The target was the DUF6794 domain-containing protein of Methylomagnum ishizawai, possibly a single domain of it: MNTPHAPFDPKSEPDCPLTLHDAVARTLDHLSEREARIIAHLPETGLEELNRYGLGADIRKRFALWRGNRGLMAACGALNPEDASLEIIRAVWERLRAG

The starting binder was a 126-residue nanobody: QVQLVESGGGLVQAGGSLRLSCAASGNISGPYLVGWYRQTPGSQRELVATIVMMRSTDAGNTNYVDSVKGRFTISGDNAKNTVYLQMSSLKPEDTAVYYCNLETAFPEGGRGGDYWGQGTQVTVSS

Modelled complex:
């Protein structure tokens, strides 16, 4: 066994948000116009599908939710990465629907 | 690697109806947006209607440009990855080539894309 485990460290990963507000802002900044259009057209019932297969998987990876970004999970009121990413997606969706 | 085939165009008298189909094949993951556009010579393509398609059985939201509201209906069949445009009360100004557009994002091991069909002619005689 030669692969070390590195815990999540906010200083070494400045692109990983620690708050819900920052996660939403970064997600909005990274969306393409196509991605934003698709999200804006979703009904609320579509957010779970987006969380499972699409943007949610990307959020969980990019924001280190599987690697111990517990600050962000707590900020989302979540006990697991899937619930945290869904909260971020819901907030993003609300912003994109409001125009 | 998404391919779109439009069908259902043709010649129809004013006041008549047509149903256009857009069948998508290939791997599509996550929600995707389908739009019908139309184009007359010398003009840019104009959006007509959109529907969000999802892999679940839930109905997706639809939107229409004002000039077709109440006359055109966009719908989808998720099992067949097919979108329809039911056109009623057709007017000569609806004459155009109608294009299906499919937009994907949030790829799983692939990339999102912007795909277009070949177009189908709709001609409405006065």
């Amino acid at each position: 066994m030669n692969t070390p485990h590195a815990p999540f460290d906010p200083k070494s990963e400045p692109d990983c948000p620690l708050t819900l507000h920052d996660a939403v802002a970064r997600t909005l900044d990274h969306l393409s116009e196509r991605e934003a259009r698709i999200i804006a057209h979703l009904p609320e019932t579509g957010l779970e599908e987006l969380n499972r297969y699409g943007l949610g998987a990307d959020i969980r990876k990019r924001f280190a939710l599987w690697r111990g970004n517990r600050g962000l999970m707590a900020a989302c009121g979540a006990l697991n990465p899937e619930d945290a990413s869904l909260e971020i997606i819901r907030a993003v969706w609300e912003r994109l629907r409001a125009g | 690697q998404v391919q779109l085939v439009e069908s259902g165009g043709g010649l129809v008298q004013a006041g008549g109806s047509l149903r256009l189909s857009c069948a998508a094949s290939g791997n599509i993951s996550g929600p995707y947006l389908v739009g019908w556009y139309r184009q007359t010579p010398g003009s840019q393509r104009e959006l007509v209607a959109t529907i969000v398609m999802m892999r679940s059985t839930d109905a997706g939201n639809t939107n229409y440009v004002d000039s077709v509201k109440g006359r055109f209906t966009i719908s989808g069949d998720n099992a067949k990855n097919t979108v329809y445009l039911q056109m009623s009360s057709l007017k000569p100004e609806d004459t155009a080539v109608y294009y299906c557009n499919l937009e994907t994002a949030f790829p799983e091991g692939g990339r999102g894309g912007d795909y277009w069909g070949q177009g189908t002619q709709v001609t409405v005689s006065s």

The site was largely helical, with the target's hydrophobic Ile38, Ile39, Leu42, Leu50 and Leu55 lying among its polar Arg34, Glu35, Arg37, His41 and Glu49. All three of the nanobody's binding loops (CDR1, CDR2 and CDR3) reached this surface.

All structures and outcomes described here were predicted by computation, and none was measured. Each round mutated the incumbent, the best design up to that point, and was judged against it. Numbering is sequential along each chain and follows no antibody scheme; residues belong to the binder unless assigned to the target.

## Round 1

The predicted change in binding for p.Pro31Ser with p.Val52Thr was a decrease. Pro31 in CDR1 had rested against target Leu42 and Glu49, and Val52 in CDR2 against target His41. The variant could not be placed reliably and was discarded. Both mutations put hydroxyl groups where nonpolar side chains had packed, a plausible cost that could not be assigned to either alone.

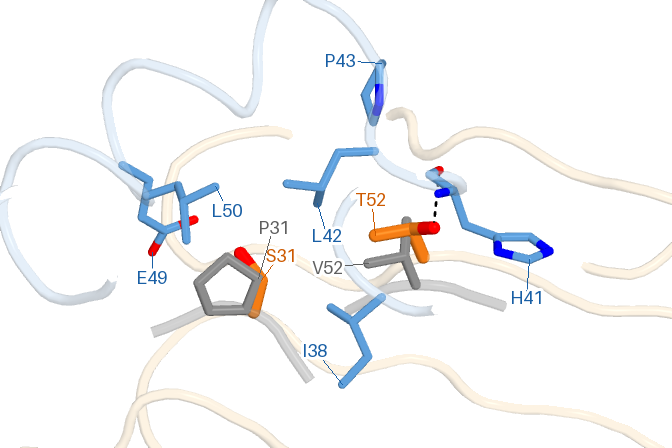
The p.Pro31Ser and p.Val52Thr sites near target His41, Leu42 and Glu49, with old side chains gray, new ones orange and target residues blue. The close-ups each come from a single predicted structure, whose polar contacts are dashed; the text follows the consensus of the predictions, so the two can differ.

## Round 2

In the p.Val52Tyr variant, the binder's predicted hold on the target was weaker. Valine had met target His41, whereas tyrosine gave no dependable pose. Its ring may have been too large for the space, and the starting design remained the incumbent.

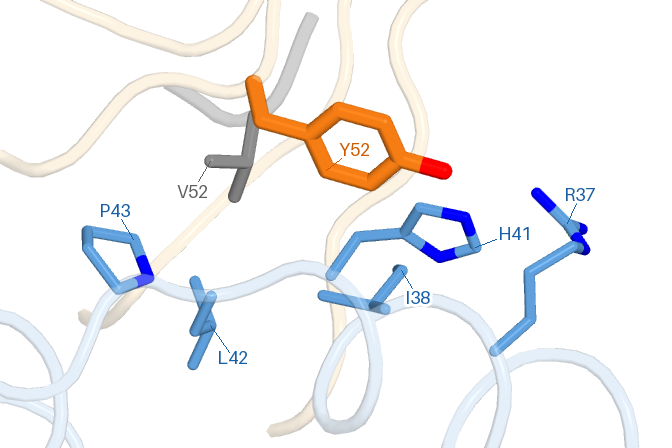
The p.Val52Tyr site with target Ile38, His41 and Leu42.

## Round 3

Incorporating p.Ala105Glu and p.Phe106Leu greatly reduced predicted affinity. Both CDR3 residues had contacted target Glu35, and Phe106 had also reached target Ile39, Leu50 and Leu55. The rejected variant's placement was uncertain, leaving charge repulsion and loss of the aromatic ring as possible, unseparated causes.

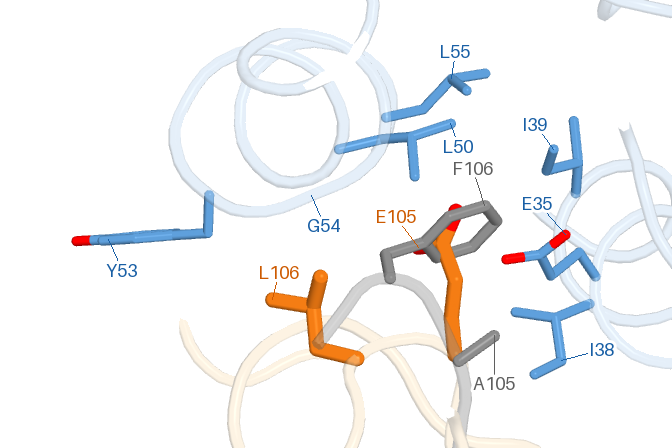
The p.Ala105Glu and p.Phe106Leu sites with target Glu35, Ile39, Leu50 and Leu55.

## Round 4

Taken together, p.Val52Ile and p.Thr104Gln appeared to favor binding in the prediction, and both entered the incumbent. Where valine had met only target His41, isoleucine also reached target Ile38 and Leu42. Gln104 in CDR3, like threonine, merely grazed the target, and framework Asn61 lost its hydrogen bond to the backbone of target Leu42. Broader hydrophobic packing was a plausible explanation, although neither mutation was tested alone.

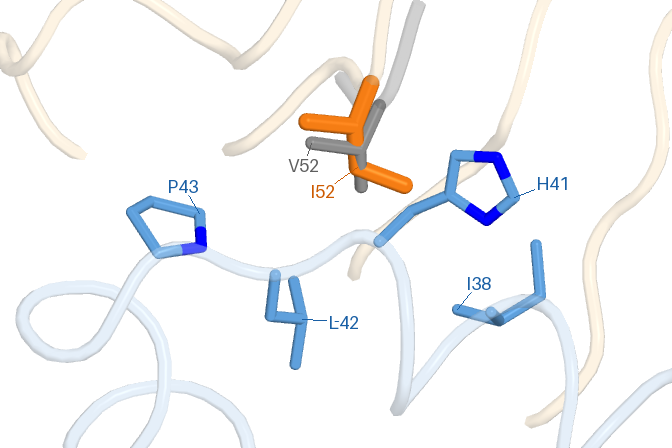
The p.Val52Ile site with target Ile38, His41 and Leu42.

## Round 5

Following p.Glu103Asp, predicted affinity decreased relative to the incumbent. Glu103 in CDR3 had lain against target Arg34 and formed a salt bridge with target Arg37. The shorter aspartate paired with both arginines and also met target Ile38. These apparently richer contacts did not explain the decline, and glutamate was retained.

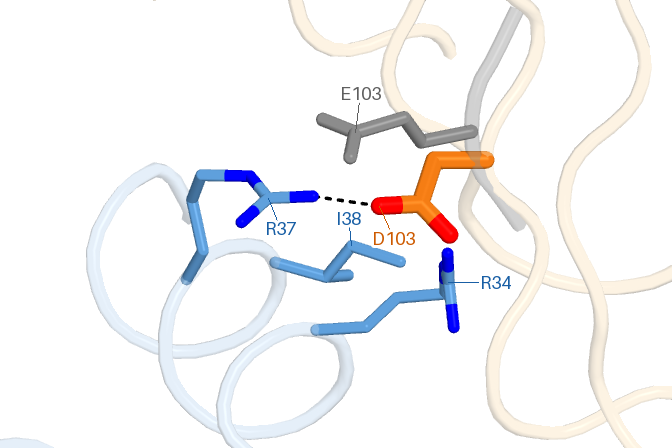
The p.Glu103Asp site with target Arg34, Arg37 and Ile38.

## Round 6

For p.Leu33Ile with p.Gly112Tyr, the computed change in binding was a large decrease. Leu33 in CDR1 had leaned on target His41, while Gly112 in CDR3 had only brushed target Arg34. No trustworthy pose emerged, and the pair was dropped. Altered branching at position 33 or added bulk at 112 could have disturbed the fit.

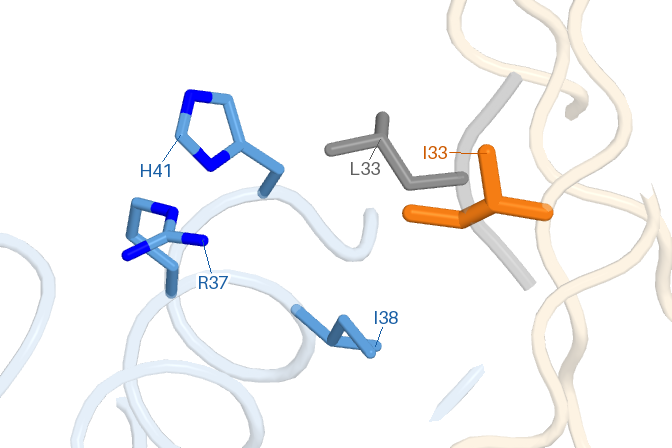
The p.Leu33Ile site with target Arg37, Ile38 and His41.

## Round 7

With p.Arg55Ser and p.Glu103Asp, the binder's modelled hold was weaker, and neither was kept. Ser55 in CDR2 preserved the backbone hydrogen bond to target Glu49 and added a side-chain bond, but gave up arginine's packing against target Glu49 and Tyr53. Asp103 again paired with target Arg34 and Arg37, while Gly113 lost its backbone bond to target Arg34. Given round 5, aspartate alone might have accounted for the decline.

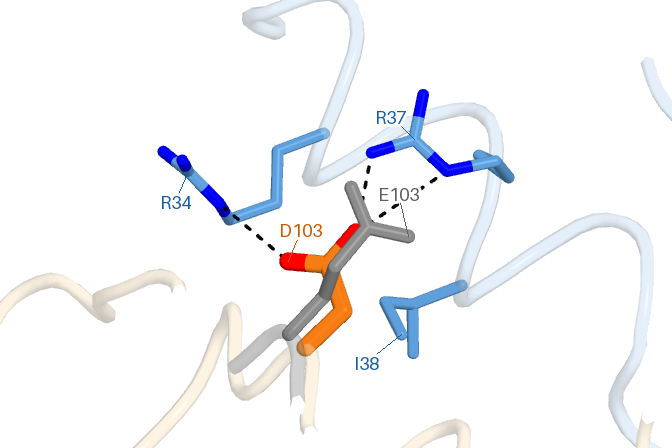
The p.Glu103Asp site in this variant, beside target Arg34, Arg37 and Ile38.

## Round 8

Introducing p.Glu103Gln and p.Gly113Asp lowered expected affinity, so the incumbent stood. Neutral Gln103 still lay against target Arg34 but lost the salt bridge to target Arg37, and Asp113 lacked glycine's backbone bond to target Arg34. Arg111 and Gly112 gained hydrogen bonds, and Met54 exchanged target Leu42 for target Glu49. The missing charge pair may have mattered, though its effect was not isolated.

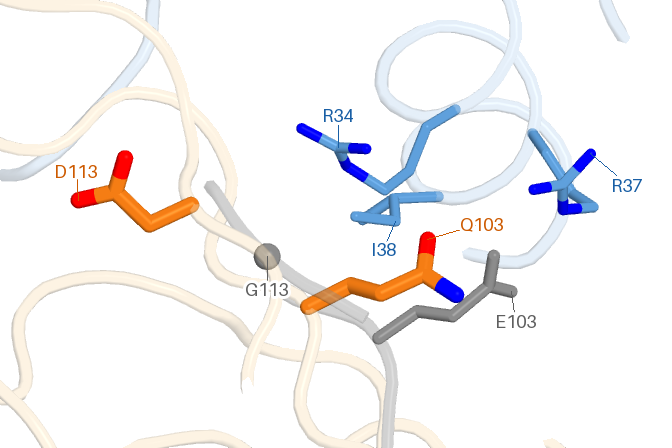
The p.Glu103Gln and p.Gly113Asp sites with target Arg34 and Arg37.

## Round 9

On its own, p.Pro31Phe appeared to favor predicted binding strongly, and it was carried forward. In the incumbent, proline had packed only against target Leu42; phenylalanine extended to target Glu49 and Leu50. Met54 and Ser56 gained contacts with target Glu49 as Arg55 lost its packing there, and the Gln104 backbone bonded to target Arg34. The ring probably covered hydrophobic surface beyond the reach of proline or serine.

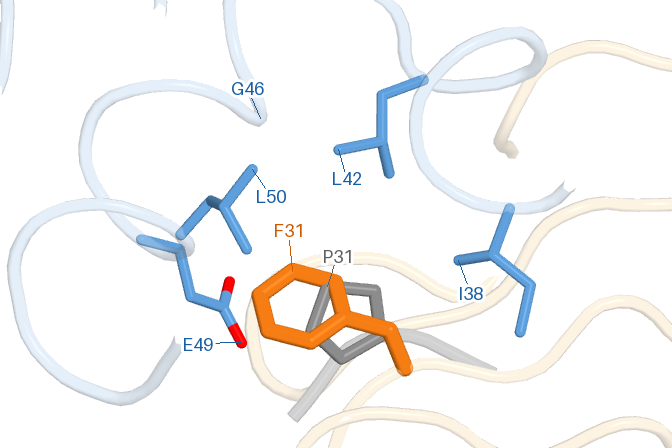
The p.Pro31Phe site with target Leu42, Glu49 and Leu50.

## Round 10

After p.Phe106Leu, computed affinity fell far below the incumbent's. Phenylalanine had nestled against target Glu35, Ile39, Leu50 and Leu55, whereas leucine kept no consistent contact, and Ala105 lost its packing against target Ile38. Hydrophobicity alone seemed insufficient without the ring's size and flat shape, and Phe106 stayed.

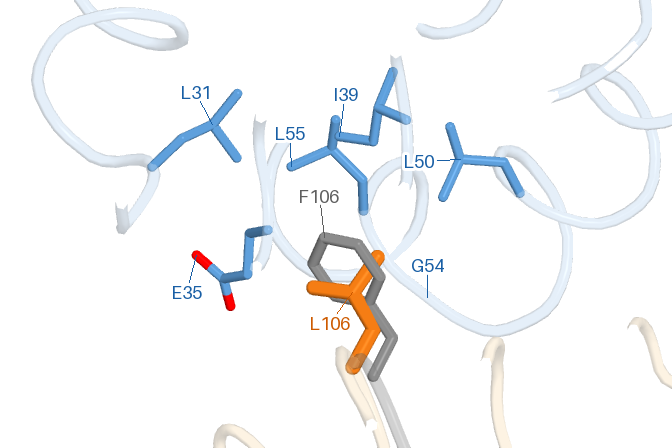
The p.Phe106Leu site with target Glu35, Ile39, Leu50 and Leu55.

## Round 11

The predicted effect of p.Leu33Thr on binding was a large decrease. Leucine had lain against target Arg37 and His41, but the shorter, more polar threonine only skimmed target Ile38, and Met54 lost contact with target Leu42. New Arg111 interactions with target His30 and Glu35 apparently could not replace this packing. Leucine was retained.

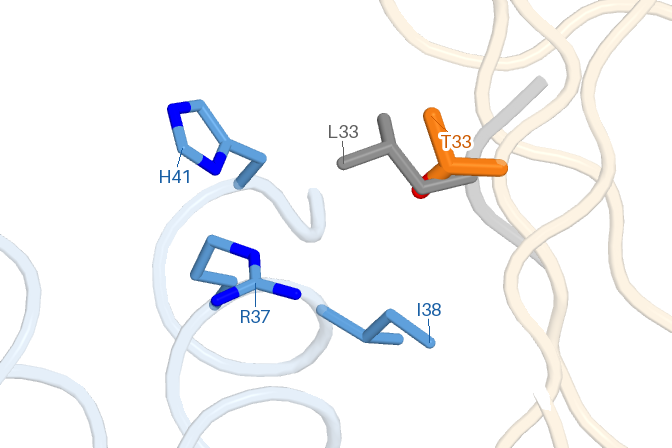
The p.Leu33Thr site with target Arg37, Ile38 and His41.

## Round 12

In the p.Gln104Tyr variant, the computed hold on the target was much weaker, and the mutation was rejected. Tyrosine scarcely touched target Arg34, and the backbone hydrogen bonds from positions 104 and 111 to that arginine disappeared. Because glutamine had bonded through its main chain, the bulky ring may have acted indirectly, by reshaping CDR3.

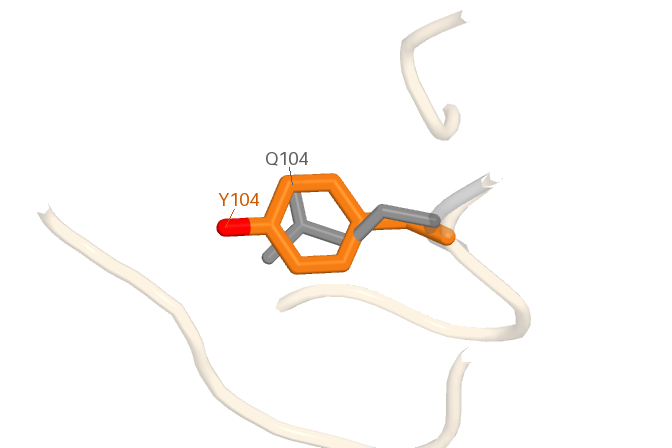
The p.Gln104Tyr site, with the old binder superimposed on the new pose and no target residue near enough to draw.

## Round 13

Incorporating p.Tyr32Thr and p.Ala105Gly raised predicted affinity, giving a new incumbent. Position 32 in CDR1 made no persistent target contact before or after. Glycine gave up alanine's packing against target Glu35 and Ile38, only brushing the latter, while Phe31 gained contact with target Ile38. Smaller residues may have let the loops settle better, but the credit could not be divided.

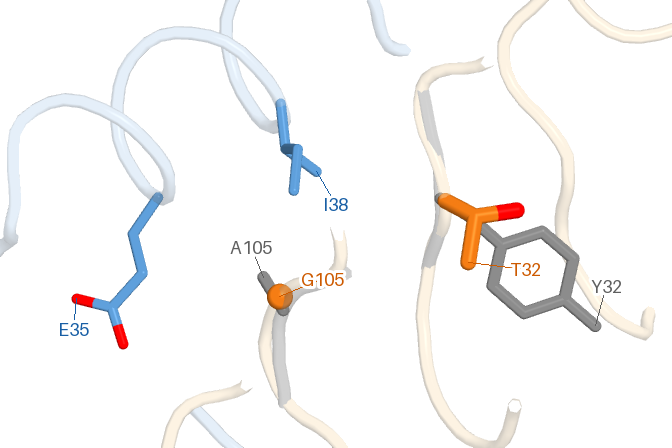
The p.Tyr32Thr and p.Ala105Gly sites with target Glu35 and Ile38.

## Round 14

Taken alone, p.Gly105Arg appeared to disfavor modelled binding severely. Glycine had sat at the edge of target Ile38, and the arginine variant had no well-defined placement. Since alanine and glycine had both been accommodated, a long, charged side chain probably fitted poorly here. Gly105 was kept.

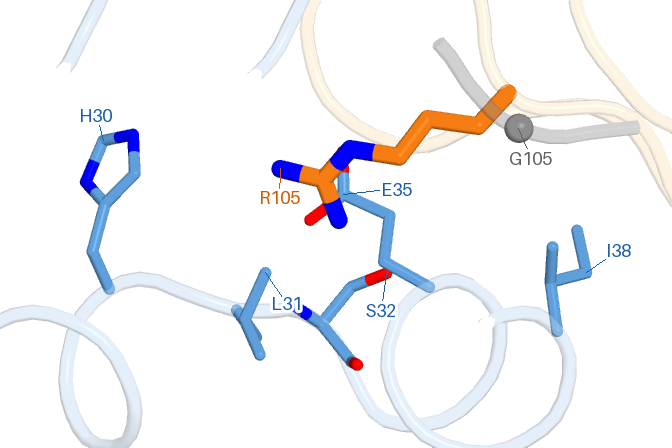
The p.Gly105Arg variant superimposed on the earlier design's pose, near target Ser32, Glu35 and Ile38.

## Round 15

Following p.Phe31Asn and p.Phe106Val, expected affinity dropped sharply, and the incumbent stood. Phe31 had covered target Ile38, Leu42, Glu49 and Leu50, of which asparagine retained only Leu42. Phe106 had spanned target Leu31, Glu35, Ile38, Ile39, Leu50 and Leu55, of which valine merely grazed Glu35. Hydrogen bonds from Ser56, Gln104 and Arg111 also vanished. As rounds 9 and 10 had suggested, the rings seemed to anchor the interface.

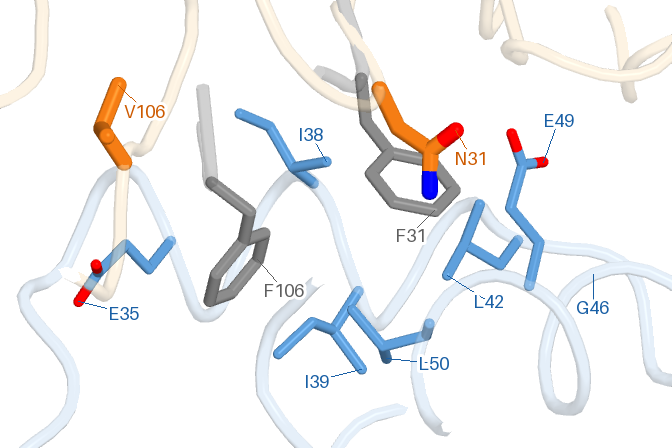
The p.Phe31Asn and p.Phe106Val sites with target Glu35, Ile38, Leu42 and Leu50.

## Round 16

The modelled change in binding for p.Thr50His with p.Gly112Asp was a steep decrease, and both were discarded. In CDR2, histidine turned a marginal contact with target His41 into packing and a hydrogen bond. Asp112, however, brought negative charge close to target Glu35, and the backbone bonds from positions 104, 111 and 112 to target Arg34 were lost. Repulsion or reduced loop flexibility seemed likely, although His50 could also have contributed.

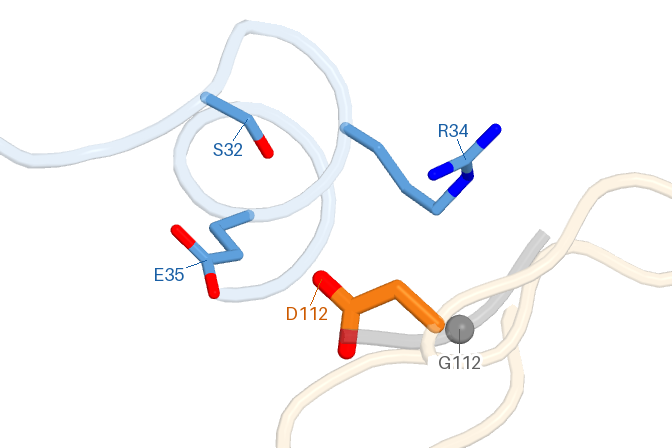
The p.Gly112Asp site with target Ser32, Arg34 and Glu35.

## Round 17

With p.Arg55Lys and p.Arg111Glu, the binder's predicted hold was essentially unchanged, and the incumbent was retained. Lys55 preserved the backbone bond to target Glu49. Arg111 in CDR3 had hydrogen-bonded to target His30 and Arg34 and formed a salt bridge with target Glu35, whereas glutamate made no lasting contact. Those interactions may have been worth little in competition with water, unless lysine offset their loss.

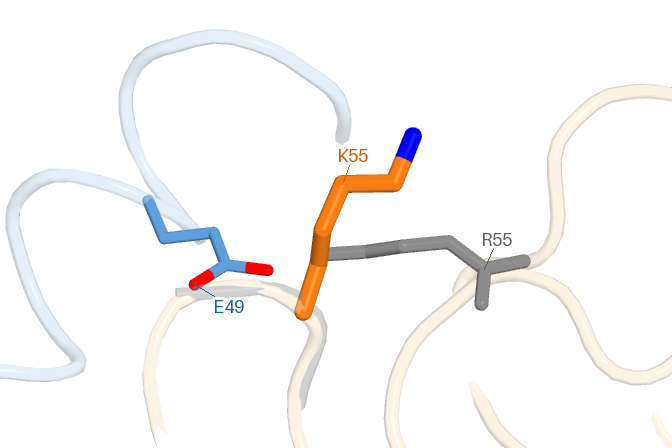
The p.Arg55Lys site with target Glu49.

## Round 18

Introducing p.Ile52Leu and p.Gly105Arg greatly reduced computed affinity, and neither was adopted. Ile52 had rested on target His41 and Leu42, and Gly105 had lightly touched target Ile38, but the variant could not be positioned with confidence. Arg105 alone had caused a large decline in round 14, so the effect of leucine remained unknown.

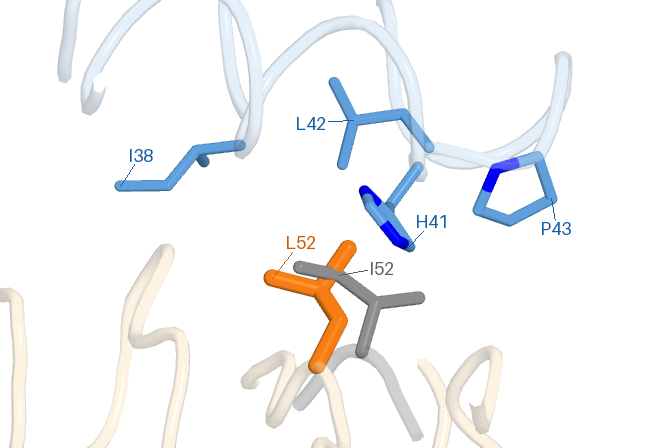
The p.Ile52Leu site with target Ile38, His41 and Leu42.

## The final design and the target's preferences

The best design was the incumbent established in round 13: QVQLVESGGGLVQAGGSLRLSCAASGNISGFTLVGWYRQTPGSQRELVATIIMMRSTDAGNTNYVDSVKGRFTISGDNAKNTVYLQMSSLKPEDTAVYYCNLEQGFPEGGRGGDYWGQGTQVTVSS

It carried p.Pro31Phe, p.Tyr32Thr, p.Val52Ile, p.Thr104Gln and p.Ala105Gly. Its interface was modelled with confidence, and it was predicted to bind far better than the starting nanobody.

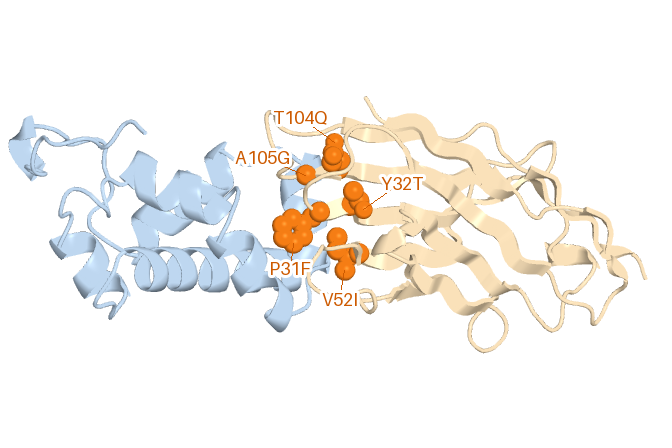
The whole final complex, with the target pale blue, the binder pale orange and side chains that differ from the start as orange spheres.

The predictions chiefly favored aromatic cover of the target's hydrophobic surface, with Phe31 over target Ile38, Leu42 and Leu50, and Phe106 against target Leu31, Ile38, Ile39, Leu50 and Leu55. Beside target His41 they favored aliphatic side chains: leucine at position 33 and isoleucine at 52, the latter introduced together with Gln104. Glutamate was preferred at 103, opposite target Arg37. Hydrogen bonds from positions 55 and 56 to target Glu49, and from the CDR3 backbone to target Arg34, completed the interface, although the Arg111 contacts appeared dispensable.

The predictions disfavored smaller side chains at 31 and 106, threonine at 33, aspartate at 103, tyrosine at 52 or 104, and arginine at 105, where a very small residue seemed to fit best. On the weaker evidence of paired mutations, they also favored keeping glycine at 112 and 113 and avoiding negative charge close to target Glu35.